# Side-chain requirements of a minibinder against TonB

The target is the energy transducer TonB from Micrococcales.

Target sequence: MVSGSDTGPAPAPRALEARLVPTLPPAARPAPSTGPGHTRPPTLEQRLLARRRATLAAERAARAAEPPRETAPMPDPTPVCCALALAATEALRGTRSVAQLARWVSPQVFEQLAARTALTVRVLGRTAATRRPEILRVRVCRLGEHIAEAAVVVDDGTRVRAIALRLEMWRGAWRAVAFEIG

Starting binder sequence: MEDLEDIWFDAAEEASEFLSSGDGDNVDVFREILERYVERLRGRAENKIAKSTLFVFYAVAMDNEEVKEVFLDVLEENSDAFGEHRREFKRLFE

Predicted starting complex, target first:
């Protein structure tokens, strides 16, 4: 058979009408608070300060327990943390294909993100993109030669999100093996 | 036997390259890529990582109807090993 047809039928962009394969039972559904923050218990600023304090305490504990190391033979995971955080935020808003995240994550994290992206777009529709996401803060703690943890604070154009990552070195590249977004 | 995690990471890289190339909706290129991975996974089709590898290509296909048809066609042409996968992914596209 000659495969000479390089002109497919008319292109038809597909909306997200298909459901994703359920891969894992959800351990917990995220239930974002919609309450106004100012007169309620914690404000956004208070939550960010508490998270920063916890991050600094974890970094101090990790540094104190770490034997001295003069060299880091593996590349810096910070660029991957930033790229993944921005791209995941875009995918969760429906403005980026989740397939583009696969190279930065383990299969388990990919299925988690794909499922979450499909649910978000199904419930809320695609967001009219108003602003690109912006990294407000990134903190990376190297726990070993091939292991790192990171906290990334992202402004997604409507609210500030905190992302927690665990990264492991696979085949010479950092990949997220845990991903949490609050 | 080839390490399934290596196959996963190869697939993730190729899917990313396919999407960022100027040929991101070229069905002939997508078919050629997918057929290579179907062959690499054939002896291990029931493994969870093999399903996740196919899920990467499903995620590429869900945004493009022509690519979706190729995805399902390739799995049907290999239904001796991937028939259950094809039925599951077909439901996801619906």
């Amino acid at each position: 058979m000659v495969s000479g047809s390089d002109t497919g039928p008319a292109p038809a962009p597909r909306a997200l009408e298909a459901r994703l394969v359920p891969t894992l039972p959800p351990a917990a559904r995220p239930a974002p608070s919609t309450g106004p923050g100012h007169t309620r218990p914690p404000t956004l600023e208070q939550r960010l300060l508490a998270r920063r304090r916890a991050t600094l305490a974890a970094e101090r504990a990790a540094r104190a327990a770490e034997p001295p190391r003069e060299t880091a033979p593996m590349p810096d995971p910070t660029p991957v943390c930033c790229a993944l955080a921005l791209a995941a935020t875009e995918a969760l808003r429906g403005t980026r294909s989740v397939a583009q995240l696969a190279r930065w994550v383990s299969p388990q994290v990919f299925e988690q993100l794909a499922a979450r992206t499909a649910l978000t777009v199904r419930v809320l529709g695609r967001t009219a993109a108003t602003r690109r996401p912006e990294i407000l803060r990134v903190r990376v703690c190297r726990l070993g030669e091939h292991i790192a943890e990171a906290a990334v604070v992202v402004d997604d154009g409507t609210r500030v999100r905190a992302i927690a990552l665990r990264l492991e070195m696979w085949r010479g590249a950092w990949r997220a093996v845990a991903f949490e977004i609050g | 036997m080839e390490d399934l995690e290596d196959i996963w990471f190869d697939a993730a890289e190729e899917a990313s390259e396919f999407l960022s190339s100027g040929d991101g909706d070229n069905v002939d290129v997508f078919r050629e890529i997918l057929e290579r991975y179907v062959e690499r996974l054939r002896g291990r089709a029931e493994n969870k990582i093999a399903k996740s590898t196919l899920f990467v290509f499903y995620a590429v296909a869900m945004d493009n109807e022509e690519v979706k048809e190729v995805f399902l066609d390739v799995l049907e042409e290999n239904s001796d090993a991937f028939g259950e996968h094809r039925r599951e992914f077909k439901r996801l596209f619906e």

All structures and binding outcomes described here are computed, not measured.

## 1. p.Val60Met

Val60, in binder helix 3, only grazes target Ala99. With methionine in its place, predicted binding is essentially unchanged, and the starting design remains the running best. The pose shifts, but Met60 also just brushes Ala99, so its extra length appears to add little.

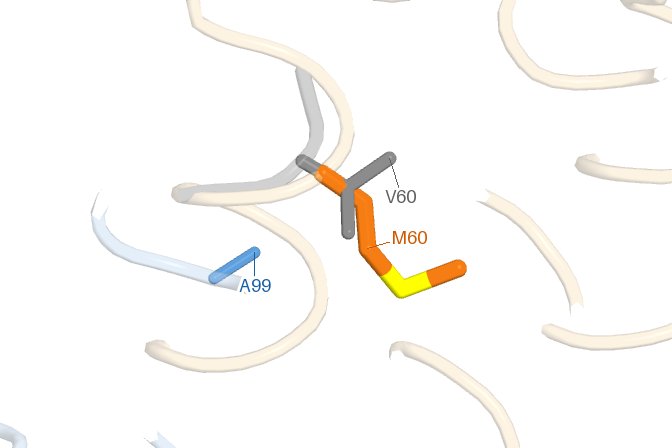
Binder p.Val60Met beside target Ala99, with the old side chain gray, the new one orange and the target blue. These views use one predicted model apiece and draw its polar contacts as dashes; a bond that most other predictions lack is treated as absent in the text.

## 2. p.Ala12Ile

This mutation enlarges Ala12 in binder helix 1, which rests against target Ala102 and Arg103. Predicted binding is reduced, and alanine stays. The binder adopts a different pose in which Ile12 meets only Ala102, suggesting that a branched side chain fits poorly against this target helix.

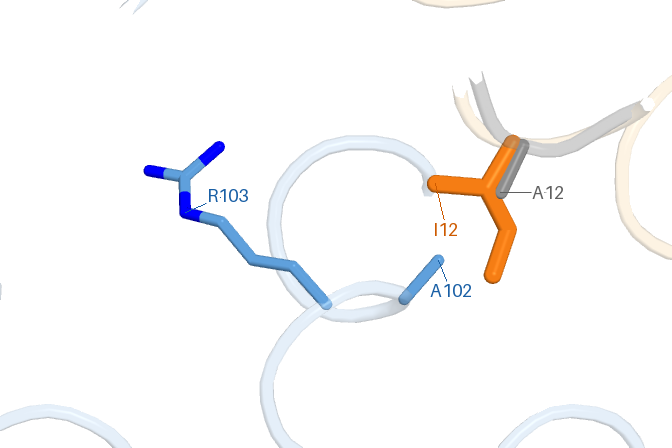
Binder p.Ala12Ile with target Ala102 and Arg103.

## 3. p.Glu66Ile

Isoleucine replaces Glu66, a residue of binder helix 4 with no consistent target contact. Predicted binding stays about level, and the mutation is not kept. Despite a shift in pose, Ile66 finds no lasting partner either, which probably explains why the lost charge matters little.

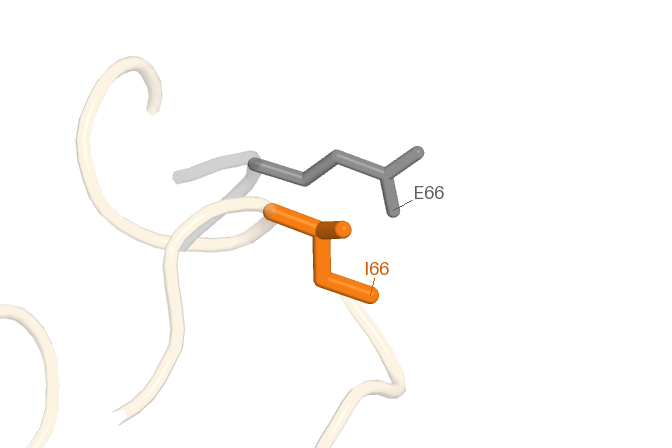
Binder p.Glu66Ile, with no target residue near enough to draw.

## 4. p.Asp63Leu

Asp63 in binder helix 3 forms a salt bridge with target Arg126. The leucine variant is far less likely to bind, by the model, and is discarded. It cannot be placed reliably on the target. Leucine resembles aspartate in shape but carries no charge, so the ion pair is plausibly an important anchor.

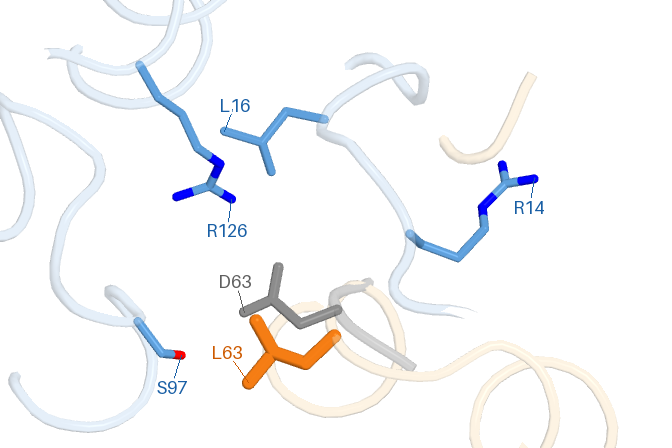
Binder p.Asp63Leu, overlaid on the earlier pose, with target Arg14, Leu16, Ser97 and Arg126.

## 5. p.Trp8Tyr

Trp8 in binder helix 1 lies against target Ser106, Pro107 and Phe110. With tyrosine here, predicted binding is greatly improved, and this variant becomes the running best.

Tyr8 keeps those contacts, adds packing against target Ala102, and hydrogen-bonds to the backbone of Ala102 and Val105. As the pose adjusts, binder Ile49 also reaches Pro107. Tyrosine probably suits this site because its ring covers the nonpolar surface while its hydroxyl satisfies backbone groups at the end of a target helix.

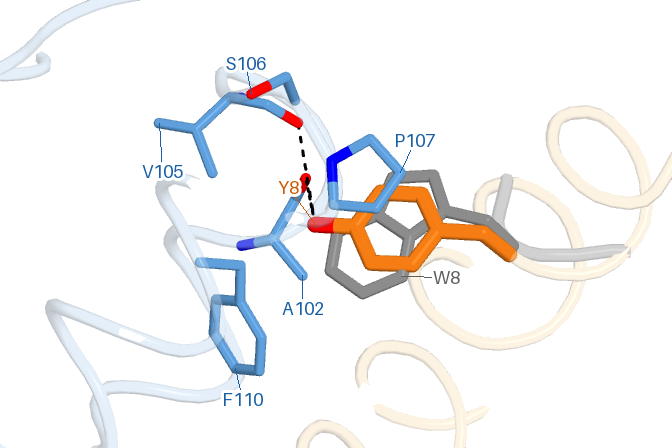
Binder p.Trp8Tyr among target Ala102, Val105, Ser106, Pro107 and Phe110.

## 6. p.Val56Trp and p.Glu94Tyr

Val56 in binder helix 3 nestles against target Ala102 and Phe110, while the binder's terminal Glu94 skims target Arg122. Mutating them to tryptophan and tyrosine makes predicted binding much weaker, and neither is retained. No dependable pose emerges. Tryptophan may be too bulky for the space valine fills, although the mutations are not tested separately.

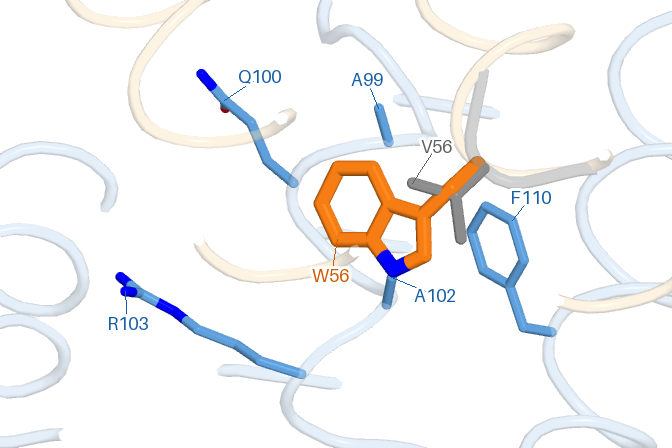
Binder p.Val56Trp, overlaid on the earlier pose, with target Ala99, Gln100, Ala102, Arg103 and Phe110.

## 7. p.Glu13Asp

This mutation shortens Glu13 in binder helix 1, the salt-bridge partner of target Arg103. Predicted binding is about the same, so the running best stands. Asp13 maintains the bridge in a shifted pose, suggesting that either acidic side chain can serve.

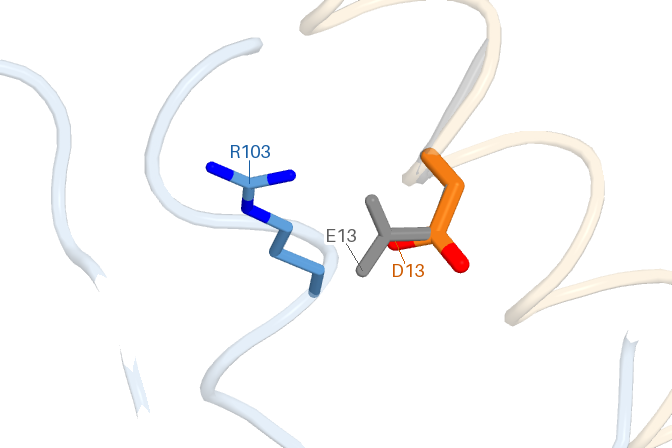
Binder p.Glu13Asp beside target Arg103.

## 8. p.Ser20Tyr

Ser20 in binder helix 1 makes no stable contact with the target. Tyrosine leaves predicted binding effectively unchanged and is not adopted. Tyr20 packs against and hydrogen-bonds to target Gln100, and binder Glu13 gains packing against target Arg103. The contacts do not explain why these additions bring no benefit.

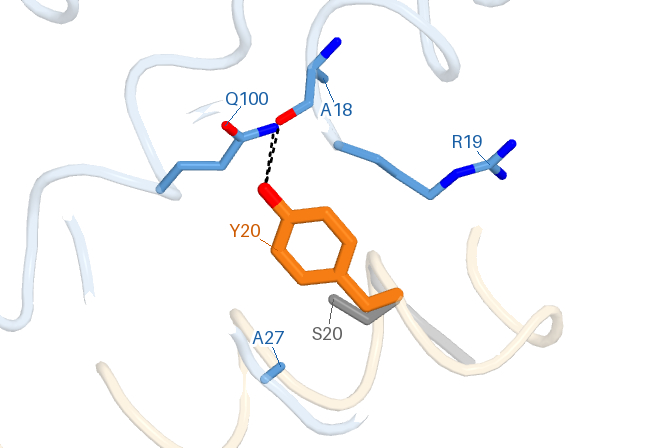
Binder p.Ser20Tyr with target Ala18, Arg19, Ala27 and Gln100.

## 9. p.Ala59Gly

Glycine removes the methyl group of Ala59 in binder helix 3, which sits against target Val98 and Ala99. Predicted binding is stronger, and Gly59 joins Tyr8 in the running best.

Gly59 only lightly touches target Ser97, Val98 and Ala99, but the pose shifts and binder Glu94 gains a backbone hydrogen bond with target Arg122. Glycine usually destabilizes a helix; here, that cost may be outweighed by letting the two surfaces settle together.

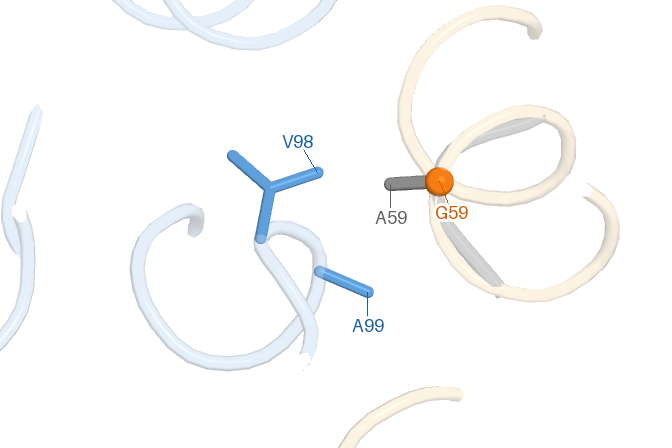
Binder p.Ala59Gly facing target Val98 and Ala99.

## 10. p.Gly59Ser

Serine restores a side chain at binder Gly59, which grazes target Ser97, Val98 and Ala99. The model rates this variant less likely to bind, so glycine is kept. Ser59 presses on Val98 and Ala99, and in the shifted pose binder Arg91 gains a backbone hydrogen bond with target Arg122. Since alanine and serine both trail glycine, space here seems to matter more than added contact.

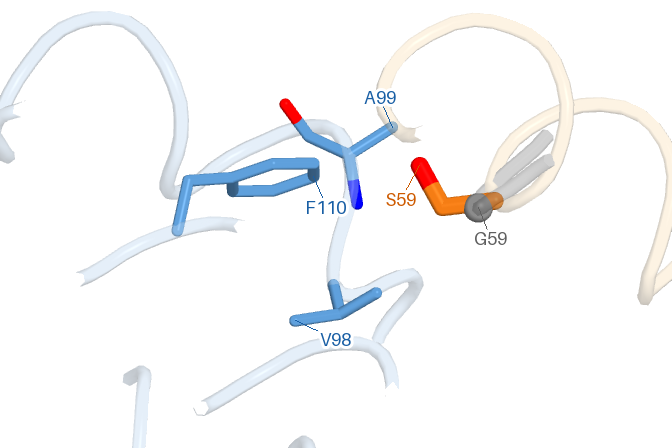
Binder p.Gly59Ser with target Val98, Ala99 and Phe110.

## 11. p.Tyr8Gln and p.Gly22Tyr

Binder Tyr8 hydrogen-bonds to the backbone of target Ala102 and Val105 and packs among Ala102, Ser106, Pro107 and Phe110; Gly22, in a binder loop, has no regular partner. With glutamine and tyrosine at these positions, predicted binding is sharply reduced, and both are dropped.

Gln8 retains only Pro107, and Tyr22 makes no lasting contact. The pose shifts, and binder Phe9, Ser52 and Met62 lose interactions with target Arg175, Glu111 and Ala118, respectively, although binder Glu5 gains a salt bridge to Arg175. Loss of the aromatic ring at position 8 is the likelier cause, but it is not isolated.

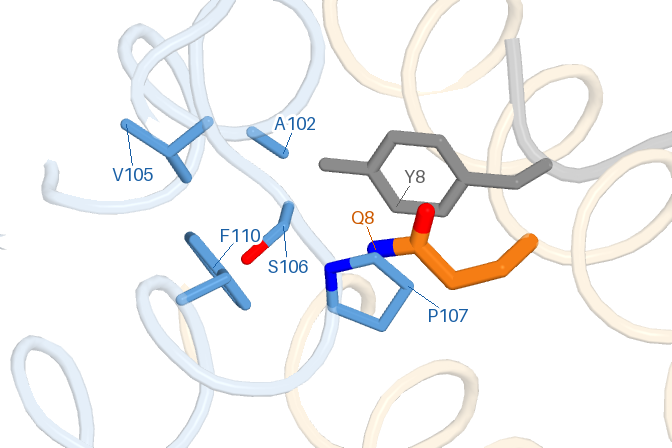
Binder p.Tyr8Gln among target Ala102, Val105, Ser106, Pro107 and Phe110.

## 12. p.Phe9Leu and p.Glu14Tyr

Both mutations lie in binder helix 1, where Phe9 contacts target Arg103, Trp170 and Arg175, and Glu14 has no persistent contact. Predicted binding shows little change, and the running best is retained.

Leu9 keeps only Trp170, while Tyr14 reaches target Leu48. In the shifted pose, binder Glu5 and Asp10 form salt bridges with target Arg175 and Arg52, respectively, but binder Tyr8 loses its interactions with target Val105 and Ser106. Gains and losses may roughly cancel.

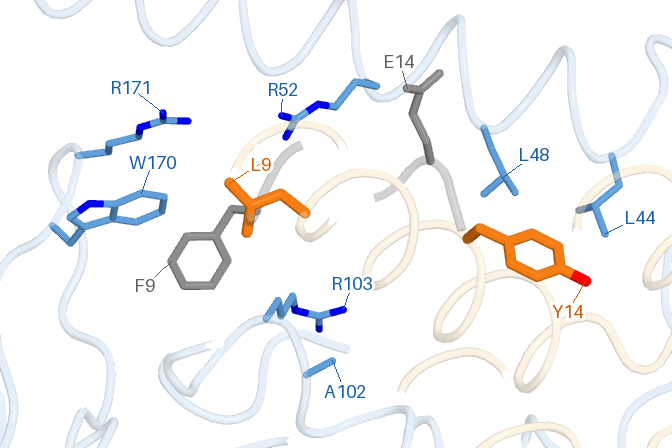
Binder p.Phe9Leu and p.Glu14Tyr with target residues including Leu48, Arg52, Arg103 and Trp170.

## 13. p.Ala12Ile and p.Glu17Arg

In binder helix 1, isoleucine replaces Ala12, which lies against target Ala102 and Arg103, and arginine replaces Glu17, which lacks a stable partner. Predicted binding is weaker, and the pair is set aside.

Ile12 keeps alanine's neighbors, and Arg17 remains unengaged. The shifted binder gains contacts elsewhere, but its Tyr8 loses packing against target Ala102 and its hydrogen bonds to the target backbone. Given variant 2, the likely explanation is that isoleucine pushes helix 1 out of position.

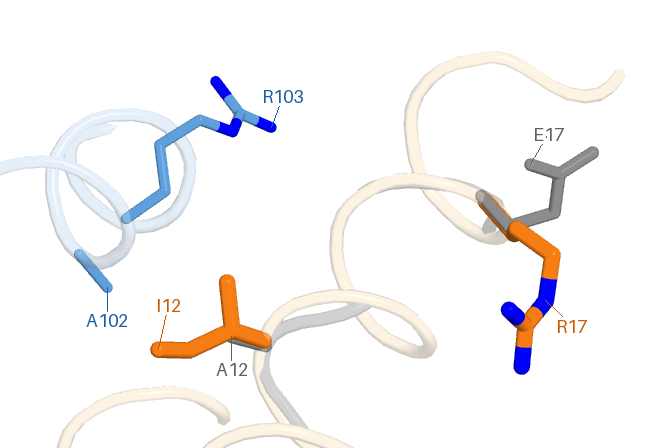
Binder p.Ala12Ile and p.Glu17Arg with target Ala102 and Arg103.

## 14. p.Glu17Asn

Binder Glu17, without a consistent target contact, now becomes asparagine. The mutation makes no clear difference to predicted binding and is not carried forward. The pose shifts and Asn17 rests against target Ala58, apparently a peripheral contact of little value.

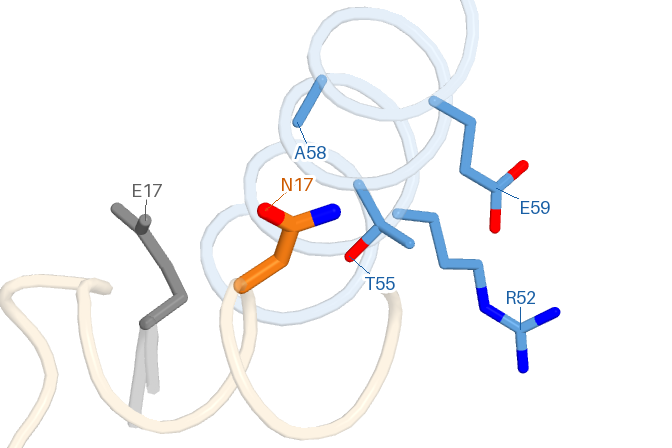
Binder p.Glu17Asn with target Arg52, Thr55, Ala58 and Glu59.

## 15. p.Phe9Met and p.Lys51Arg

Binder Phe9 contacts target Arg103, Trp170 and Arg175, while Lys51 in binder helix 3 packs against target Glu111 and forms a salt bridge with it. Methionine and arginine together improve predicted binding, and both enter the running best.

Met9 keeps Arg103 and Trp170, and Arg51 preserves lysine's interactions. As the pose shifts, binder Asp3 pairs with target Arg171, and binder Glu5 pairs with Arg175 and touches target Pro107. Binder Phe55 and Glu94 lose their interactions with target Ala114 and Arg122, respectively. Flexible methionine may ease the approach of helix 1, or arginine may hold Glu111 better; neither can be credited alone.

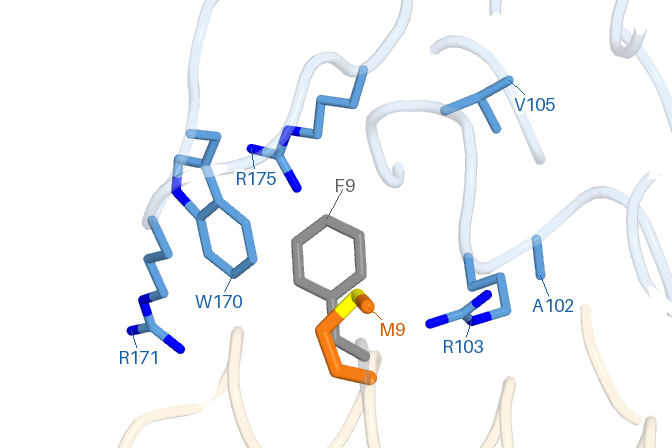
Binder p.Phe9Met with target residues including Arg103, Trp170, Arg171 and Arg175.

## What the predictions favor

The best design overall is variant 15, which carries p.Trp8Tyr, p.Phe9Met, p.Lys51Arg and p.Ala59Gly. Its interface is modelled with confidence, and its predicted binding is much stronger than that of the starting design.

Final binder sequence: MEDLEDIYMDAAEEASEFLSSGDGDNVDVFREILERYVERLRGRAENKIARSTLFVFYGVAMDNEEVKEVFLDVLEENSDAFGEHRREFKRLFE

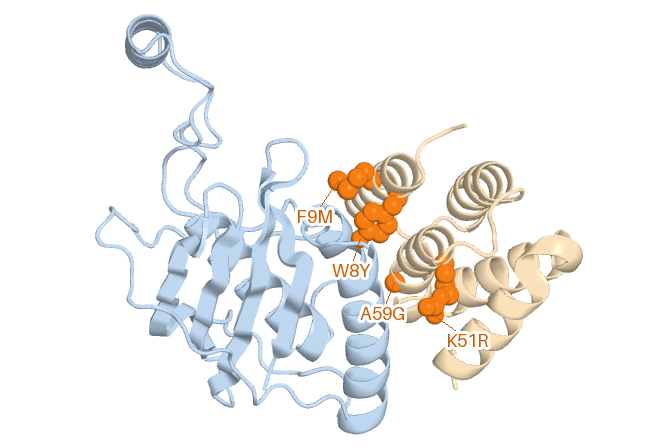
The final complex, with the target pale blue, the binder pale orange and side chains that differ from the start as orange spheres.

Binder helices 1 and 3 carry most of the interface. In helix 1, the predictions favor tyrosine at position 8, combining packing against target Pro107 and Phe110 with a hydrogen bond to the backbone of target Ala102. Position 12 is best kept small. Position 9 accommodates several hydrophobic side chains against target Trp170, with methionine preferred when accompanied by binder Arg51.

In helix 3, they favor glycine at position 59, opposite target Val98 and Ala99, and probably a compact hydrophobic residue at position 56. Complementary charges surround this core: binder Asp63 with target Arg126, an acid at binder position 13 with target Arg103, the binder's N-terminal acids with target Arg171 and Arg175, and a base at binder position 51 with target Glu111.

The predictions argue against adding bulk at binder positions 12 and 59, making position 63 hydrophobic and, on the evidence of paired mutations, enlarging position 56 or removing the ring at position 8. Single mutations at binder positions 17, 20, 60 and 66 bring no clear predicted gain, even when they add contacts.